The target is a DUF5996 family protein from Macrococcus armenti, possibly a single domain of it: MEKEKETMHMLTQILGNYKPATAFQEPQWAHVMLDITTQGITTGLLHYEDKYFEININLLLHKITVIVDDQSKDLPLEDGTAIKDYYKAISTFLNDKGIHLSINNKLQEMDIKTPFEDDKDHHHYQPDIAVEVLKLKHRI

The starting binder is a nanobody: QVQLQESGGGLVQAGGSLRLSCVASGRYISDYAMVWFRQAPGKERKFVAAITWSGAVDAESVKGRFTISRDNAKNTVHLQMNSLKPEDTAVYYCHSHDRFDTDSYWGKGTQVTVSS

Predicted structure:
């Protein structure tokens, strides 16, 4: 449970770092203003130049969906896939579709100071734990 | 199956206004991202505006002039287009995307022509 929650938290940090910076980028919580949906967690609608994009974690279907305009890519959420692998796949797809963002990929609010591209330590995913986390986020 | 039907296009003089509608059937739009794209002749399709339950975003080229909105009771998305310019001339497509899947659906488009 603890390792799976840490990995899911790291996934939300990746998503949070794609949200547009506010004038007060240094409140660490600004990067975690993600929307909770019926199936998971989303960046919400983002745009870059003349494109829109969105990154969605599906905790019921156990995948990440990255959307750029009318194109998309699924990344399975699997036990053993590390944060570095998710980050690489997301950033590669965005870059291939013309979204060239320089984002802060270091964690400022976590005890772990490993950059996303180097984080091989967070690689835990169990579908039943993901469903329970989703239920708690919807509590009521 | 999901079907999307656009309406409200037409010919308008520069500075004028149009309101596009996209009526969805087969699914409730509240569960999806609803997007307007446009395609000028010989050009690639470009994002115009998108809306979900949590907010809306529009392209820089239409900011302040176009407003996307939704009417969940009528299962309809609207694009209010003000201060139209000749460069807004295009076929406008309604697009519905499941935010957690790769499935998506396109309407057939509605022509908007802005004369100078």
């Amino acid at each position: 449970m603890e390792k799976e929650k840490e990995t899911m938290h790291m996934l939300t940090q990746i998503l949070g770092n794609y949200k547009p910076a506010t004038a007060f980028q240094e409140p660490q919580w600004a990067h975690v203003m993600l929307d909770i949906t019926t199936q998971g967690i989303t960046t919400g609608l983002l745009h870059y130049e003349d494109k829109y994009f969105e990154i969605n974690i599906n905790l019921l279907l156990h995948k990440i969906t990255v959307i750029v305009d009318d194109q998309s890519k699924d990344l399975p959420l699997e036990d053993g896939t590390a944060i570095k692998d998710y980050y690489k796949a997301i950033s590669t797809f965005l870059n291939d579709k013309g979204i060239h963002l320089s984002i802060n990929n270091k964690l400022q609010e976590m005890d772990i100071k490993t950059p996303f591209e180097d984080d091989k330590d967070h690689h835990h995913y169990q579908p039943d734990i993901a469903v329970e986390v989703l239920k708690l986020k919807h509590r009521i | 199956q999901v079907q999307l039907q656009e309406s409200g296009g037409g010919l308008v003089q520069a500075g004028g206004s149009l309101r596009l509608s996209c009526v969805a059937s087969g699914r409730y739009i509240s569960d999806y991202a609803m997007v307007w794209f446009r395609q000028a002749p010989g050009k690639e399709r470009k994002f115009v505006a998108a809306i979900t339950w949590s907010g809306a975003v529009d392209a820089e080229s239409v900011k302040g002039r176009f407003t996307i909105s939704r009417d969940n009771a009528k299962n309809t998305v609207h694009l209010q287009m003000n201060s139209l310019k000749p460069e807004d001339t295009a076929v406008y497509y309604c697009h519905s995307h499941d935010r957690f899947d790769t499935d998506s659906y396109w309407g057939k488009g509605t022509q908007v022509t802005v004369s100078s």

The site is a set of target strands and adjoining loops. The binder's CDR3 lies across target Thr37, Thr42, Glu54, Asn56 and Asn58, its CDR2 meets target Leu45, and its framework rests against target Tyr52 and Asp70. Residues are numbered sequentially along each chain, not by an antibody scheme.

Nothing here was measured: every structure and every effect on binding is a model's prediction. Each trial is compared with the parent sequence, the best design up to that point.

## Trial 1: positions 99 and 100

With R99S and F100W, the design comes out ahead in the prediction. Binder Ser99 trades arginine's salt bridge with target Glu54 for a hydrogen bond, letting go of target Thr42 but keeping the backbone bond to Asn56. Binder Trp100 retains phenylalanine's contacts and adds target Gly40, Ile41 and Thr42. The shorter neighbor may leave the ring room to settle. Both mutations enter the parent sequence.

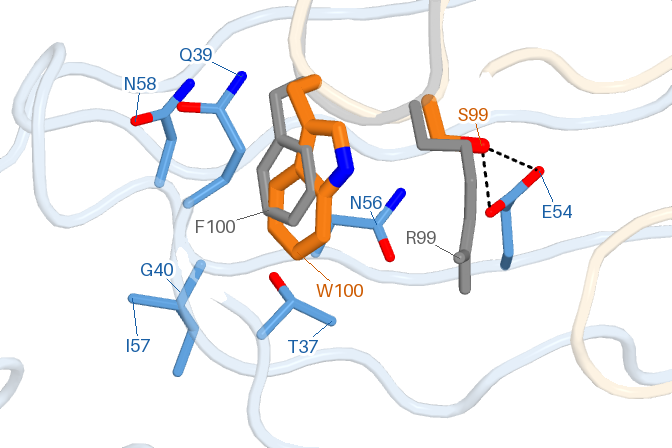
R99S and F100W near target Thr37, Glu54 and Asn56, with old side chains gray, new ones orange and target residues blue. The close-ups each come from a single predicted structure, whose polar contacts are dashed; the discussion ignores those that don't recur across predictions.

## Trial 2: positions 98 and 99

D98Y and S99Y make binding far less likely, by the model. No reliable pose emerges. Binder Asp98 only grazed target Ile67, while Ser99 bonded to target Glu54, a polar spot that may not accommodate a rigid ring.

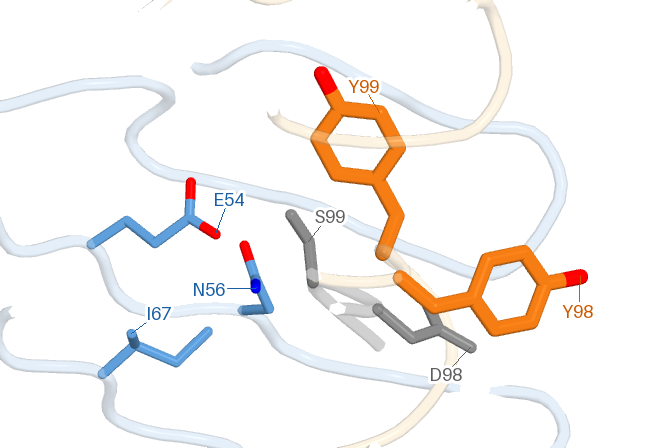
D98Y and S99Y with target Glu54, Asn56 and Ile67.

## Trial 3: positions 56 and 102

Under A56G and T102W, computed binding goes down sharply. The binder cannot be placed with confidence. Its Ala56 barely reached target Leu45, and its Thr102 only brushed target Ser72 and Asp74, so lost contacts explain little. Glycine might loosen CDR2, or tryptophan might crowd the interface.

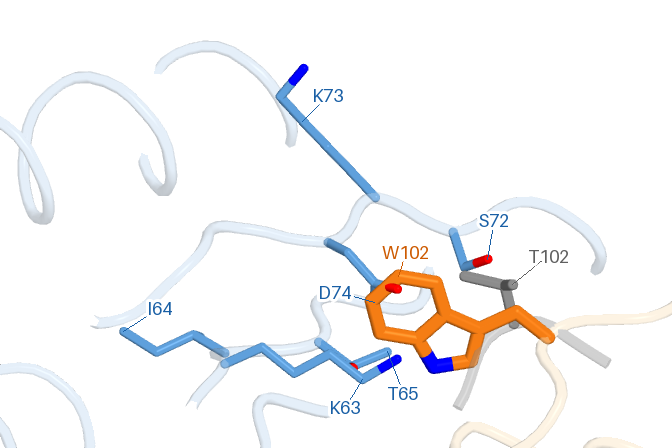
T102W, laid onto the parent's pose, near target Lys63, Ser72 and Asp74.

## Trial 4: positions 52 and 55

T52R and G55Q together are expected to help. Binder Arg52 packs on target Leu45 as threonine did, but also reaches a hydrogen bond with target Thr42 and a salt bridge with Glu54. Where glycine hardly touched, binder Gln55 packs on target Leu45 and bonds to its backbone. Both side chains pair a greasy stem with a polar tip, which plausibly suits this mixed surface. Both are carried forward.

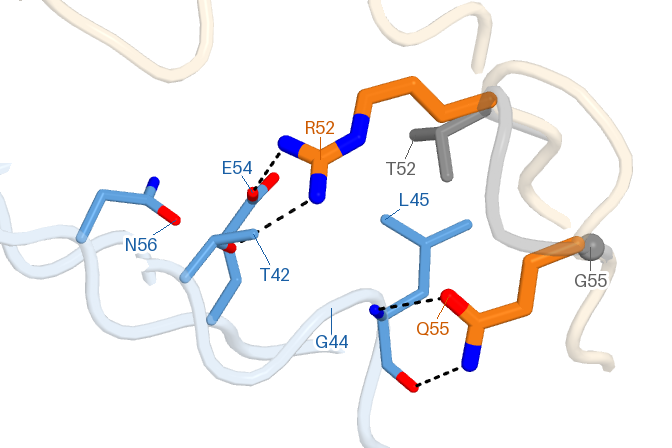
T52R and G55Q beside target Thr42, Leu45 and Glu54.

## Trial 5: positions 50 and 53

The A50M and W53S variant comes out far behind in the prediction. Binder Met50 adds target Leu45 to alanine's contact with target Tyr52. However, binder Ser53 loses tryptophan's packing on target Thr37, and binder Arg52 loses its bond to target Thr42. Either the longer side chain or the missing ring could be disturbing CDR2.

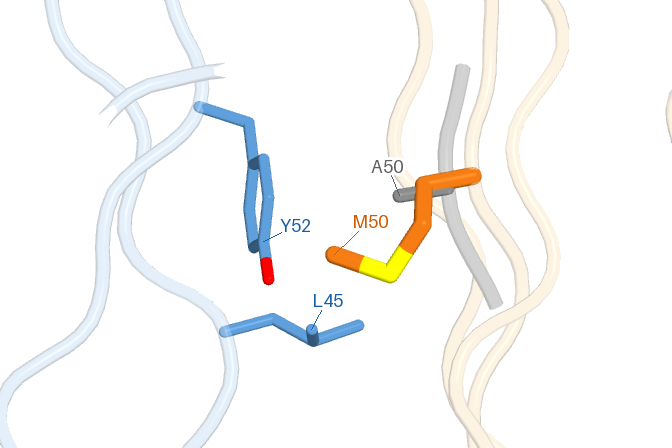
A50M with target Leu45 and Tyr52.

## Trial 6: positions 52 and 53

R52S and W53F leave computed binding about level. Binder Ser52 still touches target Leu45 but gives up Thr42 and Glu54, and binder Phe53 has no lasting contact in place of tryptophan's with target Thr37. Those interactions seem dispensable here, a warning against crediting the earlier gain to the salt bridge. The parent sequence stays.

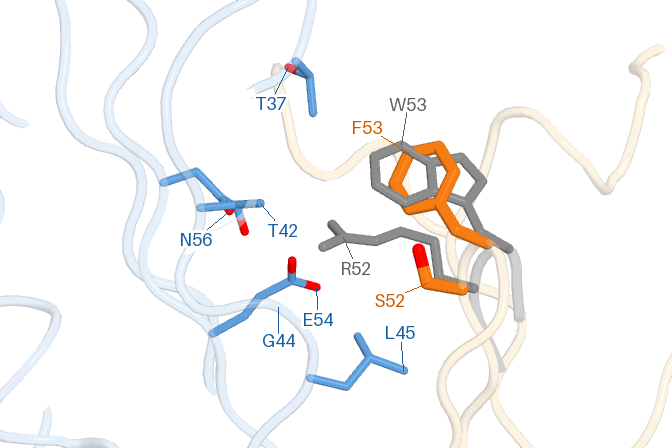
R52S and W53F near target Thr37, Thr42, Leu45 and Glu54.

## Trial 7: positions 58 and 100

With D58Y and W100F, the prediction hardly moves. Binder position 58 only skims target His47 either way. Binder Phe100 covers the same target residues as tryptophan, so the smaller ring appears sufficient. Neither mutation is kept.

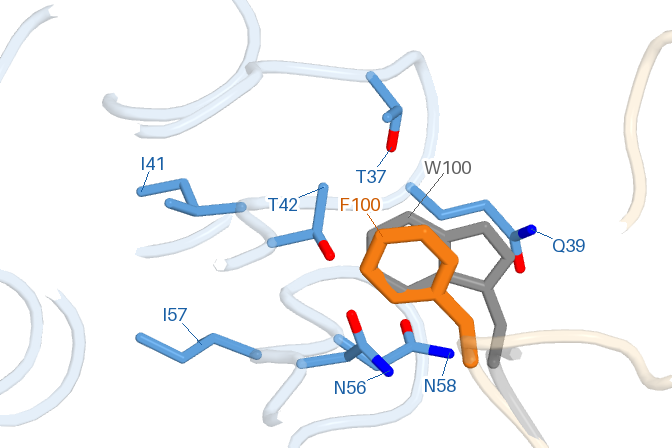
W100F against target Thr37, Ile41, Thr42 and Asn58.

## Trial 8: positions 59 and 97

A59Y and H97A are expected to hurt badly. The model finds no dependable pose. Binder Ala59 lay against target Asp50, while binder His97 bonded to target Tyr52 and Glu54 and packed on Tyr52 and Ile67. Alanine cannot replace that polar ring, a plausible cause, though the new tyrosine may also interfere.

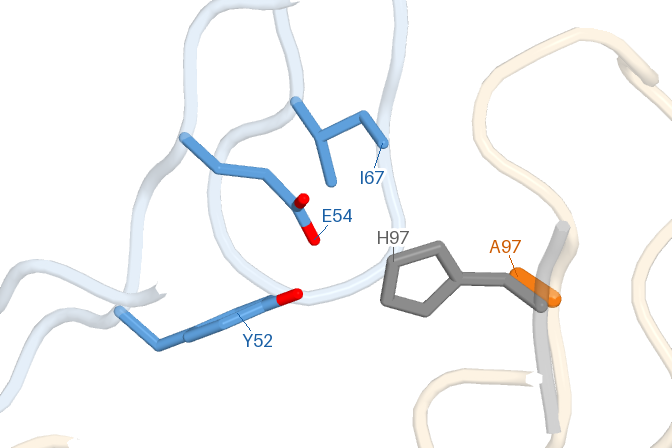
H97A, overlaid on the parent's pose, with target Tyr52, Glu54 and Ile67.

## Trial 9: positions 52 and 100

A binder carrying R52Y and W100Q is much less likely to bind, by the model. Its placement becomes uncertain. The pair removes both arginine's bonds to target Thr42 and Glu54 and the ring lying between target Thr37 and Asn58. Since serine was tolerated at binder position 52, the lost ring or the tyrosine's bulk is the likelier problem.

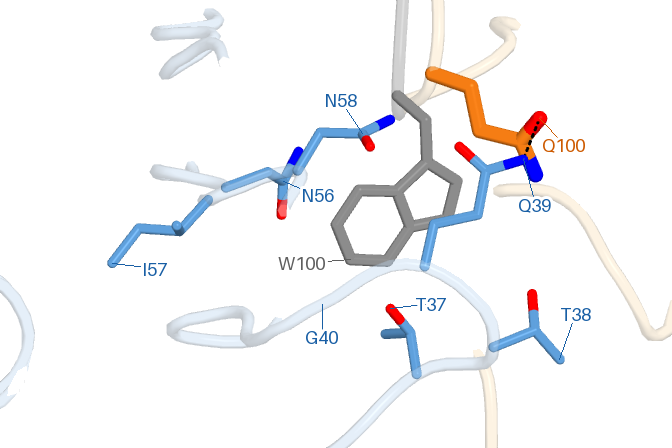
W100Q near target Thr37, Gln39, Asn56 and Asn58.

## Trial 10: positions 53 and 59

W53Y and A59L come out roughly even with the parent sequence in the prediction. Binder Tyr53 loses steady contact with target Thr37, while binder Leu59 packs on target Asp50 as alanine did. That aspartate gains a salt bridge with binder Lys46 but loses backbone bonds with binder Glu60 and Ser61, changes that may cancel. The mutations are dropped.

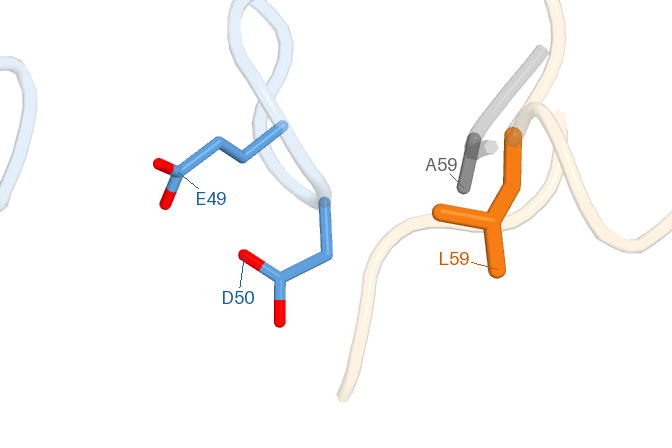
A59L beside target Glu49 and Asp50.

## Trial 11: positions 58 and 100

For D58E and W100F, computed binding is essentially unchanged. Binder Glu58, like aspartate, scarcely meets target His47, and binder Phe100 again reproduces tryptophan's contacts. Position 58 seems too peripheral to matter much, and the parent sequence stands.

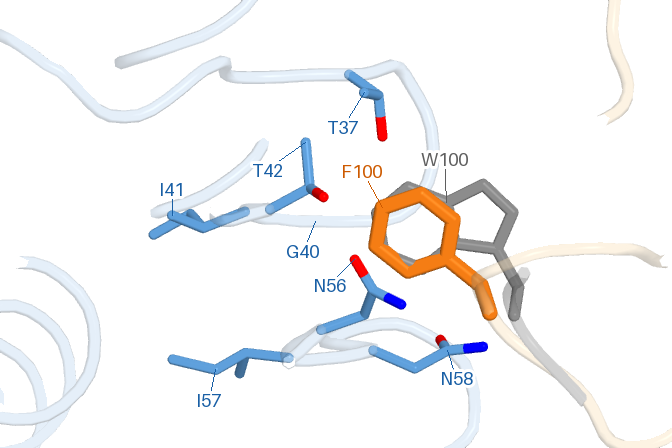
W100F with target Thr37, Gly40, Thr42 and Asn56.

## Trial 12: positions 57 and 99

V57R and S99F send computed binding steeply down. No pose can be trusted. Binder Val57 packed on target Leu45, a poor partner for a charge, and phenylalanine cannot replace binder Ser99's hydrogen bond to target Glu54. Either mismatch could be responsible.

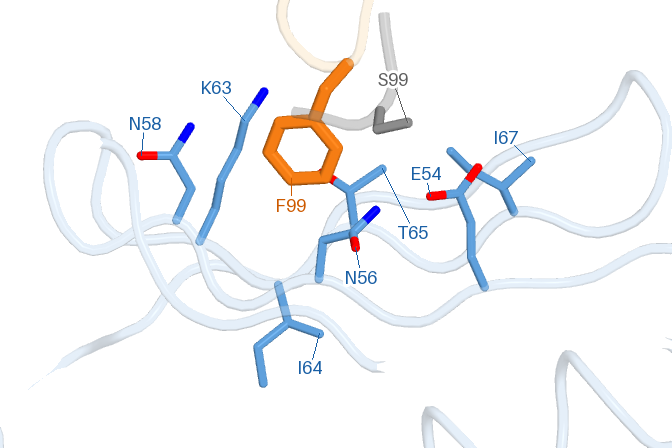
S99F, set onto the parent's pose, near target Glu54, Asn56 and Ile67.

## Trial 13: positions 50 and 102

With A50R and T102P, the design falls far behind in the prediction. It has no convincing pose. Arginine puts a long, charged side chain where binder Ala50 sat against target Tyr52. Binder Thr102 had only glancing contacts, but proline could distort CDR3.

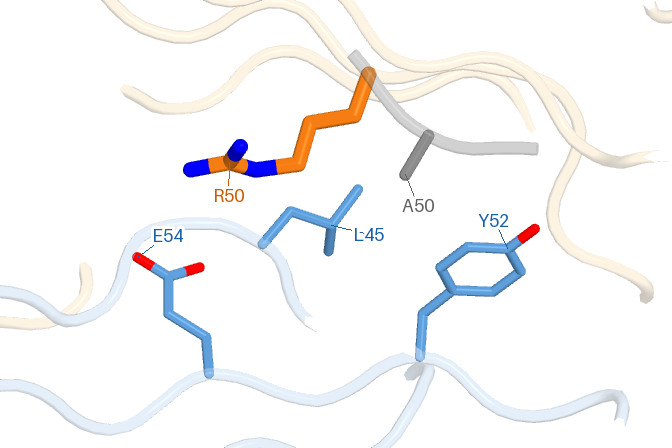
A50R near target Leu45, Tyr52 and Glu54.

## Trial 14: positions 50 and 100

A50W and W100N are expected to hurt. The pose shifts: binder Trp50 packs on target Leu45 instead of Tyr52, and binder Arg52 leaves target Thr42 and Leu45 for a salt bridge with Asp35. Binder Asn100 bonds to target Thr37 and Thr38 but retains only Gln39 from the ring's broad packing. The new polar contacts apparently do not make up for the losses.

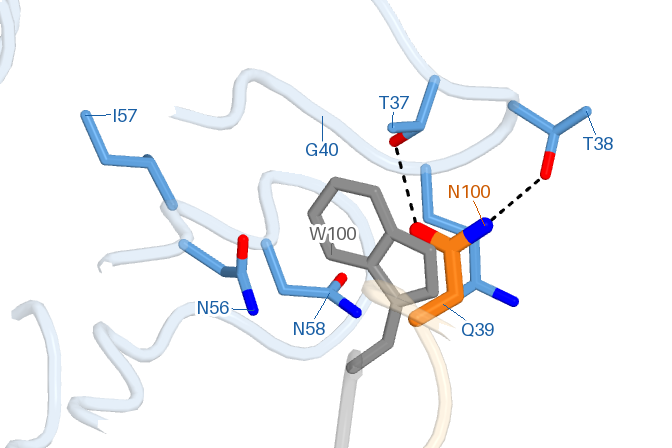
W100N with target Thr37, Thr38 and Gln39.

## Trial 15: positions 50 and 55

A50I and Q55Y leave the design far less likely to bind, by the model. The complex is not confidently placed. Isoleucine enlarges binder Ala50's footprint next to target Tyr52, and tyrosine removes the binder amide that bonded to target Leu45's backbone. Crowding at either position is possible.

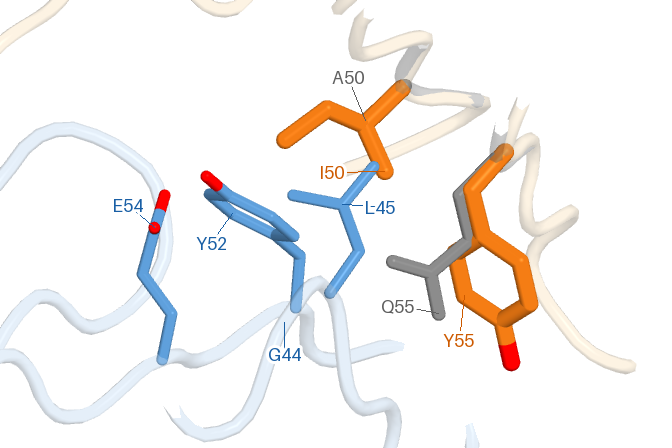
A50I and Q55Y, superimposed on the parent's pose, with target Gly44, Leu45 and Tyr52.

## Trial 16: positions 53 and 57

After W53N and V57F, computed binding drops a long way. Binder Asn53 gives up target Thr37 and barely reaches Asp35, while binder Phe57 packs on target His47 instead of Leu45. As in trial 5, binder Arg52 loses target Thr42. Phenylalanine and tyrosine were tolerated at binder position 53 without steady contacts, so a ring there may help shape CDR2.

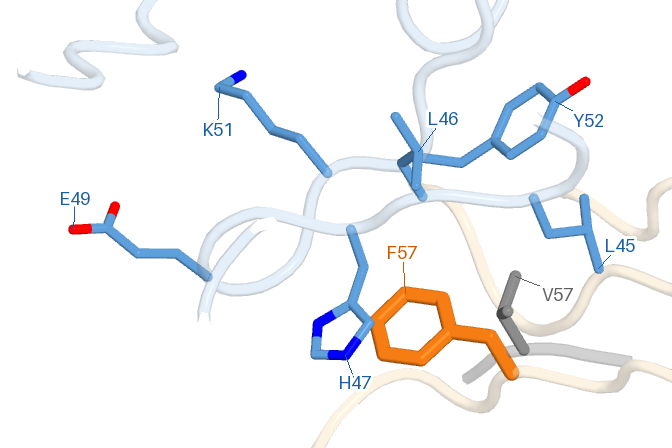
V57F beside target Leu45, His47 and Lys51.

## Trial 17: positions 52 and 99

The pair R52M and S99I is expected to hurt greatly. No clear pose results. Binder Arg52 and Ser99 both engaged target Glu54, and their hydrophobic replacements could leave its carboxylate covered with too few polar partners.

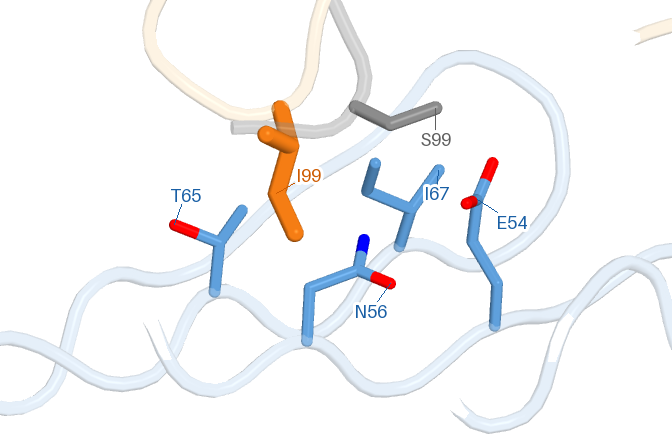
S99I, placed on the parent's pose, near target Glu54, Asn56 and Thr65.

## Trial 18: positions 50 and 101

With A50V and D101T, computed binding goes up. Binder Val50 keeps target Tyr52 and adds Leu45. Binder Thr101, only brushing target Leu61 and Lys63, gives up aspartate's salt bridge with Lys63 but also removes a negative charge near target Asp74. Binder Trp100 switches its backbone bond from target Asn58 to Lys63, and binder Thr102 now packs on target Ser72. Snugger packing, reduced repulsion or both may account for the gain. Both mutations are kept.

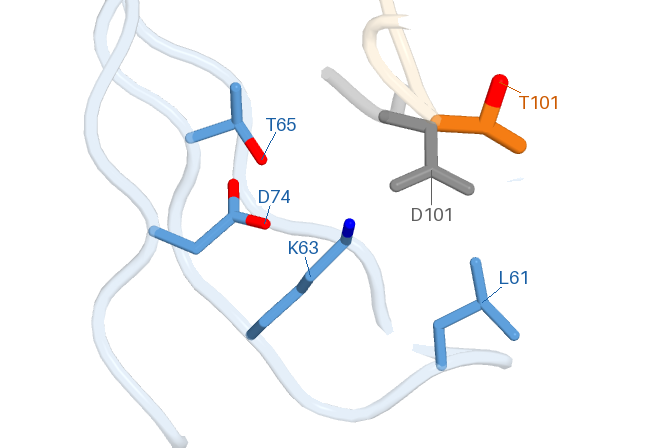
D101T with target Leu61, Lys63 and Asp74.

## What the predictions favor

The best design combines A50V, T52R, G55Q, R99S, F100W and D101T: QVQLQESGGGLVQAGGSLRLSCVASGRYISDYAMVWFRQAPGKERKFVAVIRWSQAVDAESVKGRFTISRDNAKNTVHLQMNSLKPEDTAVYYCHSHDSWTTDSYWGKGTQVTVSS

It comes out far ahead of the starting binder in the prediction, with a moderately confident interface.

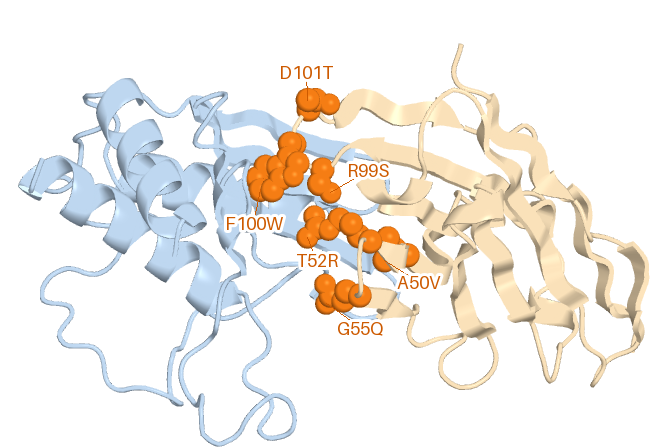
The final complex, with the target pale blue, the binder pale orange and side chains that differ from the start as orange spheres.

Because mutations came in pairs, preferences at single positions are inferences. In CDR3, the predictions favor an aromatic ring, tryptophan or phenylalanine, at binder position 100, lying across target Thr37, Thr42 and Asn56. Target Glu54 appears to want polar partners, supplied by binder His97 and Ser99. Neutral threonine suits binder position 101, near target Asp74.

Around target Leu45 and Tyr52, they favor compact hydrophobic side chains, with valine at binder positions 50 and 57, and glutamine at 55 to reach the target backbone. Binder position 52 accepts arginine or serine, and 53 does best as an aromatic. Binder Phe37, Phe47 and Trp106, never varied, supply framework packing around target Tyr52 and Asp70.

The predictions argue against hydrophobic side chains at binder position 99, polar replacements for the rings at 53 and 100, anything larger than valine at 50 or 57, and tryptophan or proline at 102.